# Mutational analysis of an antibody Fv designed against a DUF4160 protein

The target was a DUF4160 domain-containing protein from Pseudomonadota.

Target sequence: MPTISMFYGIVIRLYFYDDERYKLPHIHAKYQDHEASFSILDGTVLSGSIPVPKTRLVQAWIEIHRESL

Starting Fv, with the heavy and light chains each numbered sequentially: VH: EVQLVESGGGLVQPGGSLRLSCAASGFTFSKYLMNWVRQAPGKGLEWVGEIFGKDFGYTTHYAESVKGRFTISRDDSKNSLYLQMNSLKTEDTAVYYCARGRDFEFDGFDNDLGLDPWGQGTTVTVSS VL: DIVMTQTPLSLSVTPGQPASISCKSSQSLRDIDTPGGLNWVLQKPGQSPQRLIYEASKRDSGVPDRFSGSGSGTDFTLKISRVEAEDVGVYYCMQSLGYPTFGQGTKLEIK

Modelled complex:
Amino acid sequence: MPTISMFYGIVIRLYFYDDERYKLPHIHAKYQDHEASFSILDGTVLSGSIPVPKTRLVQAWIEIHRESL
Amino acid sequence: EVQLVESGGGLVQPGGSLRLSCAASGFTFSKYLMNWVRQAPGKGLEWVGEIFGKDFGYTTHYAESVKGRFTISRDDSKNSLYLQMNSLKTEDTAVYYCARGRDFEFDGFDNDLGLDPWGQGTTVTVSS
Amino acid sequence: DIVMTQTPLSLSVTPGQPASISCKSSQSLRDIDTPGGLNWVLQKPGQSPQRLIYEASKRDSGVPDRFSGSGSGTDFTLKISRVEAEDVGVYYCMQSLGYPTFGQGTKLEIK
């Protein structure tokens, strides 16, 4: 899955594939050695964690890019 | 020196509108999350809302008490933050402060997420 | 919303004596390995709020070292080792982990 954005120390990758069971559109956000996945539909954290202030940046980013994802 | 100066407060009737301004200086305004906070007479502090920067499409979030009536905007070329208040109610009577949040480049583990500095405030009175 | 509860709501202190203010949050303010976004703000009479303490225990520039903050998780304390006349005002705790919310305020007076 390609890196689709990088900002403020956060690396965003788009992930169409669910290796397990579900074909949900979601993104992975990595900040330093922490990683979380986010629902594109509503911005909720699906798994993992990054610091809350960076979570808020990712959620804001999702809000403005949702249609193009 | 970092400064925030609010203006535009005044007396307005219920149902009316008012636009507040906050002039910023002494820092790179465009890199910071900006906030409005209010204080009703004799009461504590209440967060009103926030606005992100250009990289986030100037996304805004609001306290439930003002959602749908208040709109926060910013003009980074003028170092200015705005609060458009529509459909004003008597319970919106307060001193309104702008306050600087954290810059977007901060280290996420250094949780300096507070509001600093605060402006001196501008008074809004909603009364018949 | 994260509810912030301060105690006491009012203090009357003899100059030179210590003061202590407690703040409790309705949920942990801890973020991964940090104590979270707990702040202390002072509003002196007739003035706008000014931040004293961020990140639970870090003093802002220019804040006297008689002010100290401590705590983590849900329980936080602001201490003033020796109260001076200039310390009068209303002290608020505030969390900034989520959308900011404030305690009710603690009014400090000189007796």

Every structure and effect reported here came from computational prediction rather than measurement.

1. Relative to the starting design, heavy N111->L was predicted to bind about equally well. The asparagine, in CDR-H3, had only grazed target P53, whereas leucine packed against it. Elsewhere, heavy F52 lost its packing with target R56, so the gain and the loss may have offset one another. The starting sequence remained the working design.

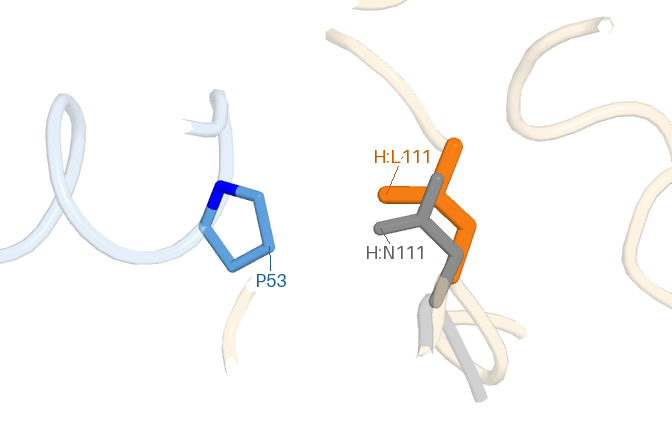
Heavy N111->L beside target P53, with the old side chain in gray, the new one in orange and the target in blue. Here and below, any dashes link polar atoms that lie close in one sampled model; only those that persist from model to model count as bonds in the text.

2. When heavy L113->Y was modeled, the stability of the complex was essentially unaffected. Leucine at this CDR-H3 position rested against P53 in a target helix, and tyrosine did the same. Either an aliphatic or an aromatic surface can cover a proline ring, and the larger residue found no additional partner. Leucine was retained.

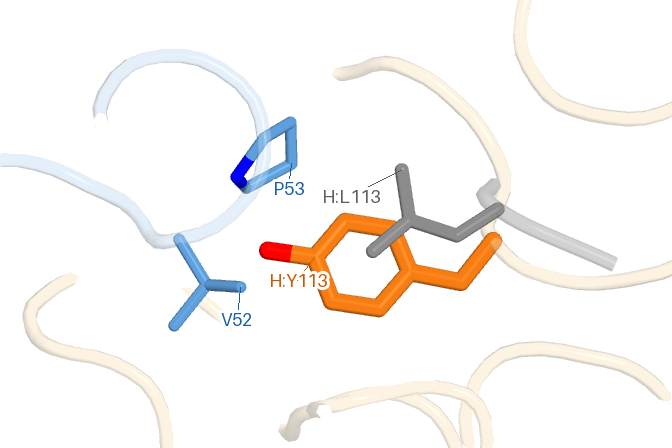
Heavy L113->Y with target V52 and P53.

3. Introducing heavy L33->G + heavy F109->P was expected to weaken binding. Heavy L33, in CDR-H1, had made marginal contact with target R56, while heavy F109, in CDR-H3, had lain against target Y31, Q32, H34 and P51. The variant could not be placed reliably on the target, so its contacts were unknown. Glycine loosens a backbone and proline constrains it, and either might have disturbed a binding loop. Both mutations were set aside.

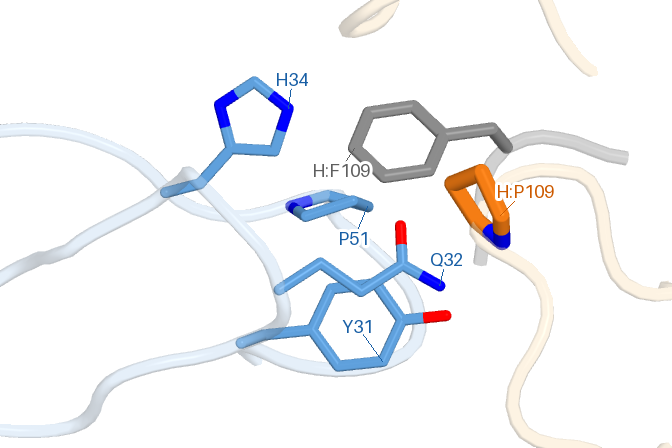
Heavy F109->P with target Y31, Q32, H34 and P51.

4. Compared with the working design, heavy F52->Y + heavy F104->V was predicted to bind worse. Heavy F52 of CDR-H2 had covered target R56, L57 and A60, and heavy F104 of CDR-H3 had met target Y8 and L57. No dependable arrangement of the complex emerged for this variant either. An added hydroxyl may have been awkward against the largely nonpolar helix face, or valine too short to reach it, but the round could not separate these possibilities. Both phenylalanines stayed.

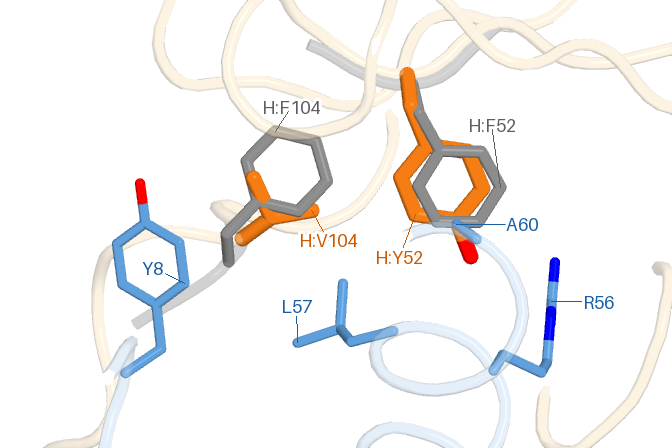
Heavy F52->Y + heavy F104->V with target Y8, R56, L57 and A60.

5. Modeling heavy D107->N left the complex about as stable as before. The CDR-H3 aspartate had formed a hydrogen bond with target Y31, whereas the neutral asparagine only brushed target Y31 and Q32. Neither that bond nor the negative charge appeared to contribute much, as often happens where water can satisfy a polar group equally well. The mutation was not kept.

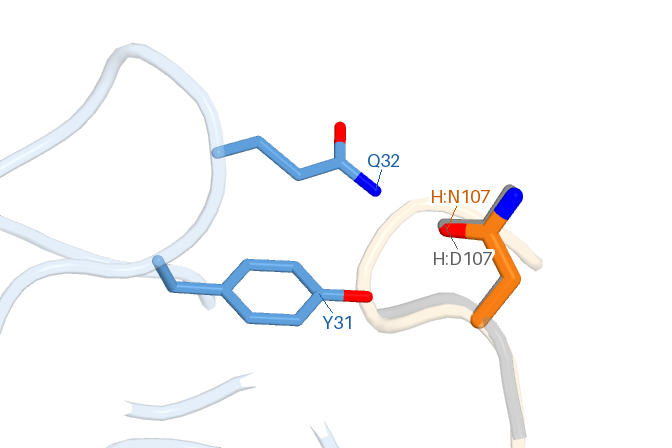
Heavy D107->N near target Y31 and Q32.

6. With heavy F106->Y introduced, binding was expected to stay about the same. Both aromatic residues at this CDR-H3 position packed against target P53, and both made a backbone hydrogen bond to target K54. The extra hydroxyl thus neither added an interaction nor displaced one, and the working design was unchanged.

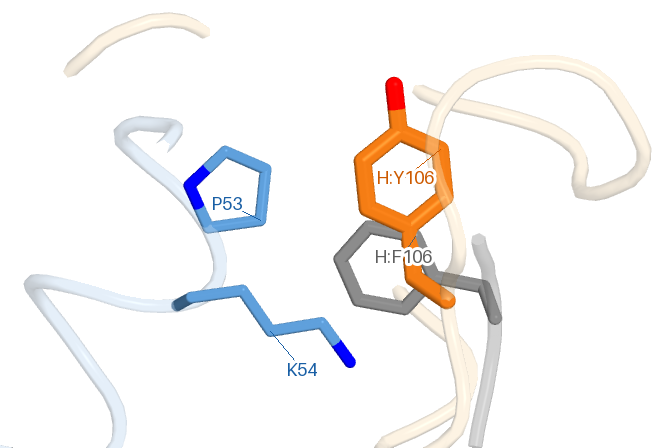
Heavy F106->Y with target P53 and K54.

7. Relative to the working design, heavy F109->S + heavy N111->S had similar predicted affinity. Neither serine held a lasting contact, so the packing of heavy F109 against target Y31, Q32, H34 and P51 disappeared, along with the hydrogen bonds from heavy D107 and G108 to target Y31. In exchange, heavy F106 packed against target K54 and light I32 against target S49. Either these gains compensated, or the patch around target Y31 mattered less than its extent suggested. The pair was not adopted.

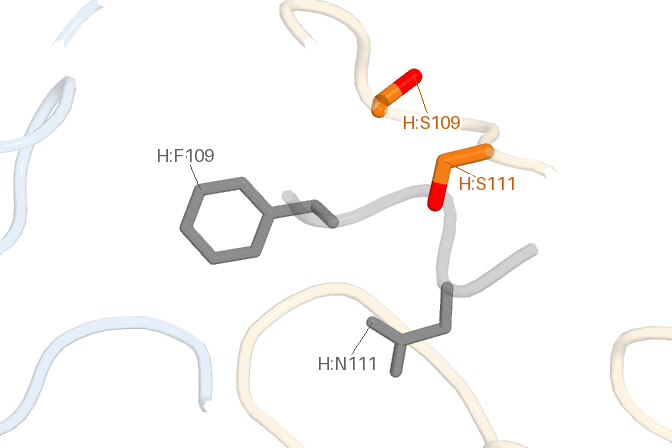
Heavy F109->S + heavy N111->S, with the old binder superimposed on the new pose and no target residue near enough to draw.

8. When heavy R102->F was modeled, the complex was greatly stabilized. The CDR-H3 arginine had no persistent partner on the target, but phenylalanine packed against the helical target residues P53, R56 and L57. A neutral ring probably suited this surface of proline, leucine and arginine methylenes, and it also removed a positive charge from the vicinity of target R56. Light I32 gained contact with target S49, while the contacts of heavy D107, G108 and F109 with target Y31 gave way to a backbone hydrogen bond from heavy D107. This variant became the working design.

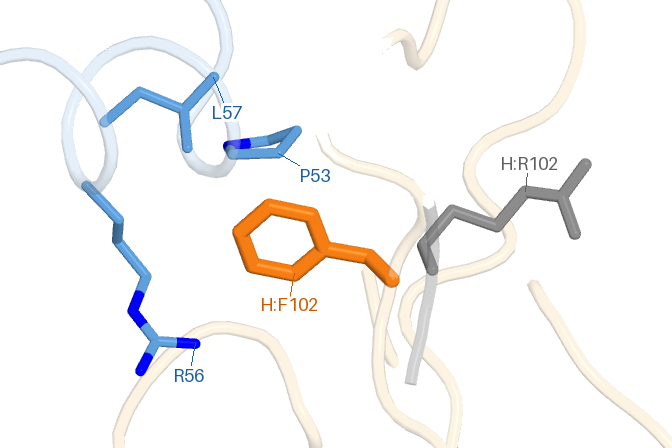
Heavy R102->F with target P53, R56 and L57.

9. Introducing heavy F104->H + heavy L113->K was predicted to weaken binding. Histidine kept the contact with target L57 but not that with target Y8, and lysine gave up the leucine's packing against target P53. Heavy F106 also came away from that proline, and the return of the earlier contacts with target Y31 did not make up the difference. Placing more polar residues beside a hydrophobic patch was a plausible cause, although neither mutation could be blamed individually. Both were discarded.

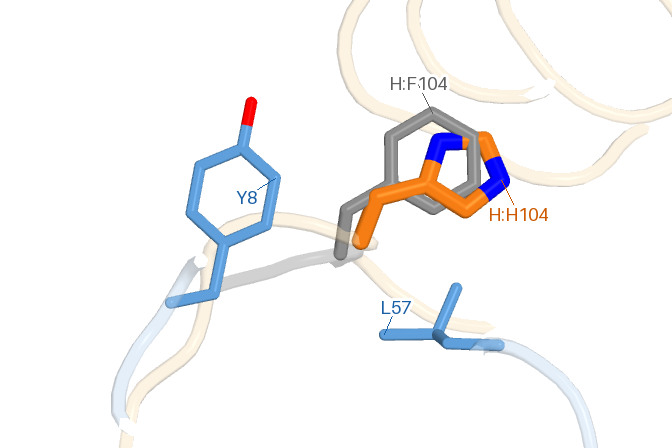
Heavy F104->H with target Y8 and L57.

10. Against the working design, heavy F106->P was computed to bind less well. Proline lost both the packing against target P53 and the backbone hydrogen bond to target K54, which it now only skimmed. The neighboring heavy D107 lost its backbone bond to target Y31, although heavy L113 gained contact with target V52. Because proline lacks an amide hydrogen and restricts loop geometry, the cost may have arisen in the main chain. Phenylalanine was retained.

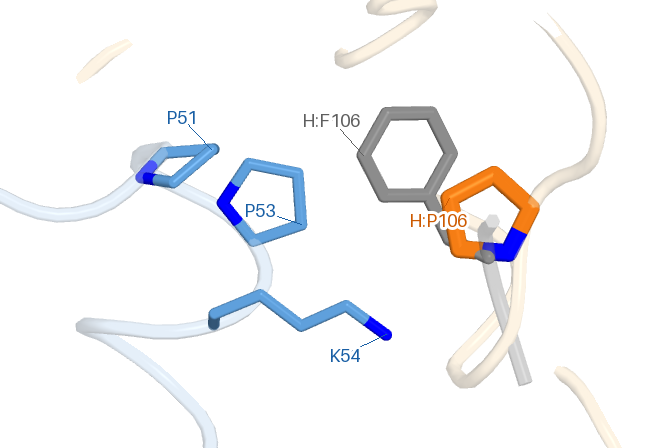
Heavy F106->P with target P51, P53 and K54.

11. When light G98->A was modeled, the complex was neither appreciably stabilized nor destabilized. The CDR-L3 glycine had lain just within reach of target R56, and alanine made no sustained contact. The added methyl group seemed to be accommodated without serving any purpose at the interface, and it was not carried forward.

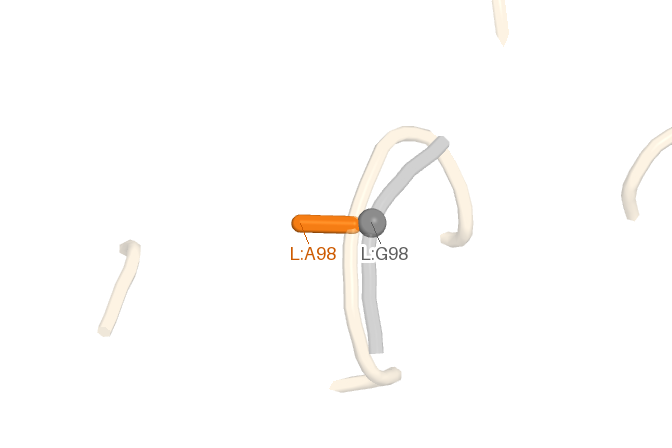
Light G98->A, with no target residue close enough to be shown.

12. With heavy D107->S + light D31->Y in the binder, binding was expected to weaken. Serine preserved the backbone hydrogen bond to target Y31 and added one to target Q32, and heavy L113 gained packing with target V52. In CDR-L1, tyrosine still touched target V52 but lost the aspartate's hydrogen bond to its backbone and the packing against target P51. These losses made the light-chain mutation the likelier cause, though it was not tested alone. The pair was rejected.

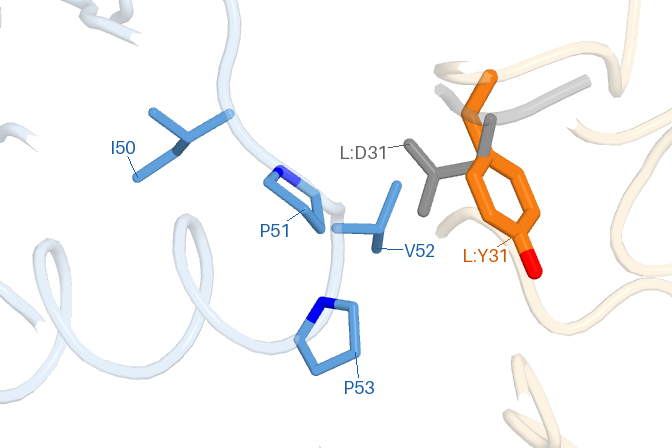
Light D31->Y with target I50, P51, V52 and P53.

13. Relative to the working design, heavy G57->R was predicted to bind better. The CDR-H2 glycine had scarcely reached target I64, whereas arginine packed along that residue and formed a hydrogen bond with its backbone. Arginine's long aliphatic stem and hydrogen-donating tip probably allowed it to do both at this part of the helix. Heavy T59 also gained a hydrogen bond to target E63, and heavy L113 packed against target V52. The mutation joined heavy F102 in the working design.

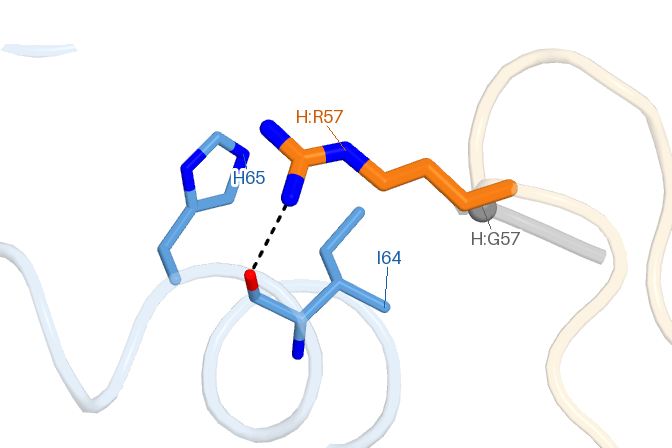
Heavy G57->R with target I64 and H65.

14. When heavy F109->L + light G37->L was modeled, the complex was stabilized. By this stage heavy F109 had no lasting target contact, and its replacement made none. Light G37, in CDR-L1, had also lacked a partner, but leucine there packed against target V52, while light L97 lost its contact with that valine. A closer hydrophobic fit around target V52 was the simplest reading, although a contribution from the heavy-chain change could not be excluded. Both mutations were carried forward.

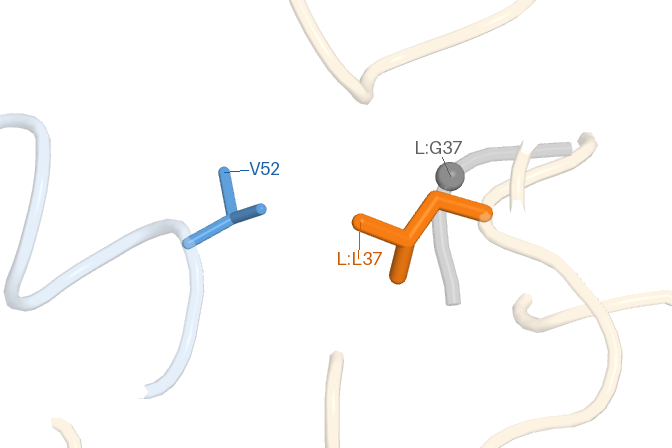
Light G37->L beside target V52.

15. Introducing heavy F106->T was expected to leave binding about the same. Threonine gave up the ring's packing against target P53 and K54 but preserved the backbone hydrogen bond to the latter. Taken with the tolerated tyrosine and the unfavorable proline, this suggested that the main chain mattered more here than the side chain. The working design kept phenylalanine.

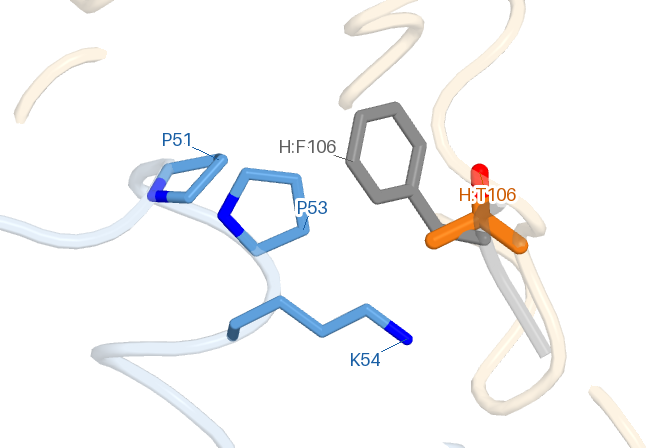
Heavy F106->T with target P51, P53 and K54.

16. Compared with the working design, heavy T59->V was predicted to bind similarly. Valine resembles threonine in shape but has no hydroxyl, so this CDR-H2 position lost its hydrogen bond to target E63 and made only glancing contact with target A60, E63 and I64. Heavy F106 meanwhile gained packing with target P51. The lost bond was apparently worth little, perhaps because heavy H61 in the framework also engaged that glutamate. Threonine stayed.

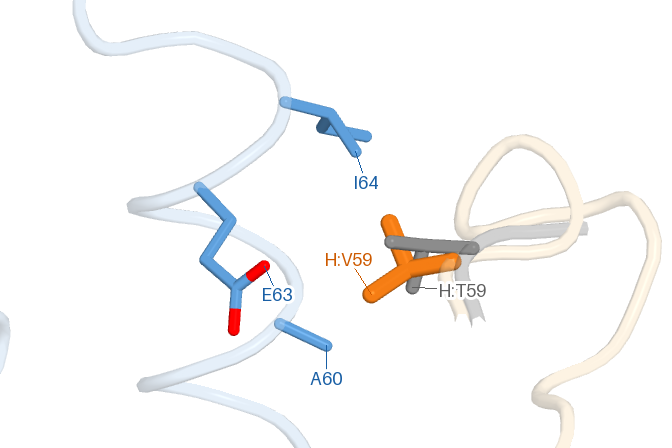
Heavy T59->V with target A60, E63 and I64.

17. Modeling light I32->V had no clear effect on the stability of the complex. Although shorter by a carbon, valine at this CDR-L1 position reached the same target residues as isoleucine, namely H34, S49, I50 and P51, and heavy F106 again picked up target P51. Either branched hydrophobic residue seemed sufficient for the site, and isoleucine was kept.

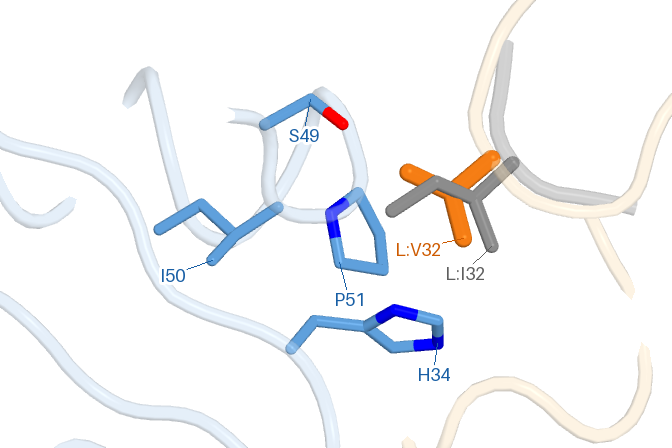
Light I32->V with target H34, S49, I50 and P51.

18. With heavy F104->M introduced, predicted binding stayed about the same. Methionine maintained the packing against target L57 but not against target Y8. Heavy L109 gained contact with target Y31 and Q32, heavy D107 bonded to target Y31 through its side chain instead of its backbone, and light I32 lost target S49. Histidine had also given up target Y8 in round 9, so that earlier decline more likely reflected its polarity or the accompanying lysine. Methionine was not adopted.

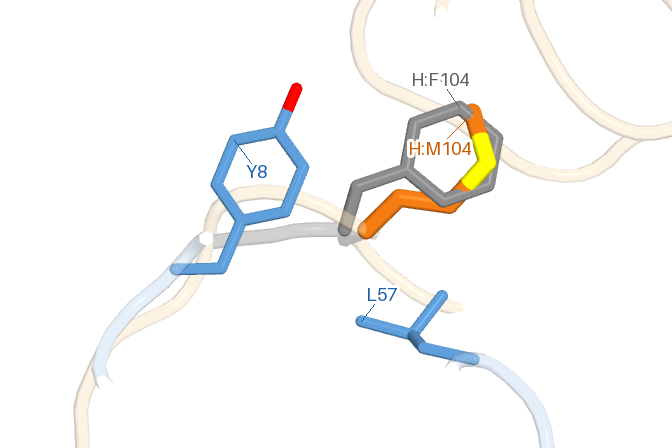
Heavy F104->M with target Y8 and L57.

The best design overall was that of round 14, which carried heavy G57->R + heavy R102->F + heavy F109->L + light G37->L. It was predicted to bind far better than the starting Fv, and its interface was modeled with confidence.

Final sequence: VH: EVQLVESGGGLVQPGGSLRLSCAASGFTFSKYLMNWVRQAPGKGLEWVGEIFGKDFRYTTHYAESVKGRFTISRDDSKNSLYLQMNSLKTEDTAVYYCARGFDFEFDGLDNDLGLDPWGQGTTVTVSS VL: DIVMTQTPLSLSVTPGQPASISCKSSQSLRDIDTPGLLNWVLQKPGQSPQRLIYEASKRDSGVPDRFSGSGSGTDFTLKISRVEAEDVGVYYCMQSLGYPTFGQGTKLEIK

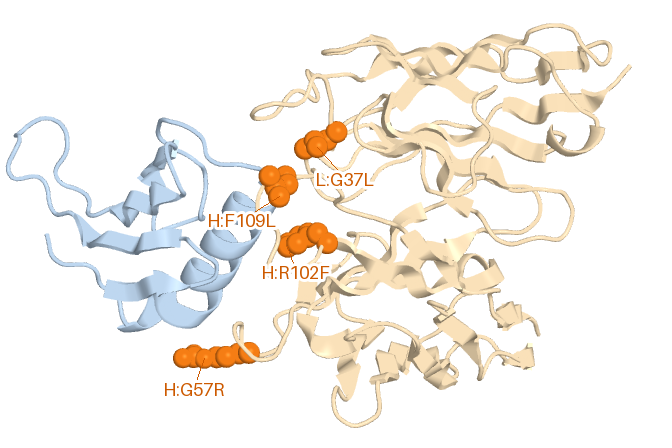
The whole final complex, with the target in pale blue, the binder in pale orange and the side chains that differ from the start as orange spheres.

Taken together, the predictions favored hydrophobic coverage of the target's helical surface from V52 to I64. The largest gain came from an aromatic ring at heavy position 102, set against target P53, R56 and L57. Heavy F52, F56, F104 and L113 extended this nonpolar face, with methionine tolerated at heavy 104 and tyrosine at heavy 113. On the light chain, the favored residues were a branched aliphatic side chain at position 32 and, on the evidence of a paired mutation, leucine at position 37 against target V52.

The polar contacts that appeared most useful involved backbone atoms: heavy R57 reaching the main chain of target I64, light D31 reaching that of target V52, and the main chain of heavy 106 bonding to target K54. Heavy E50 formed a salt bridge with target R56, and heavy D55 and H61 bonded to target Y8 and E63, respectively, but like heavy F56 these were never varied. Side-chain hydrogen bonds from heavy 59 and 107, and packing around target Y31, could be lost at little predicted cost.

The predictions disfavored proline at heavy 106. With the caution due to mutations tested only in pairs, they also argued against glycine at heavy 33 with proline at heavy 109, tyrosine at heavy 52 with valine at heavy 104, polar or charged residues at heavy 104 and 113, and tyrosine at light 31 with serine at heavy 107.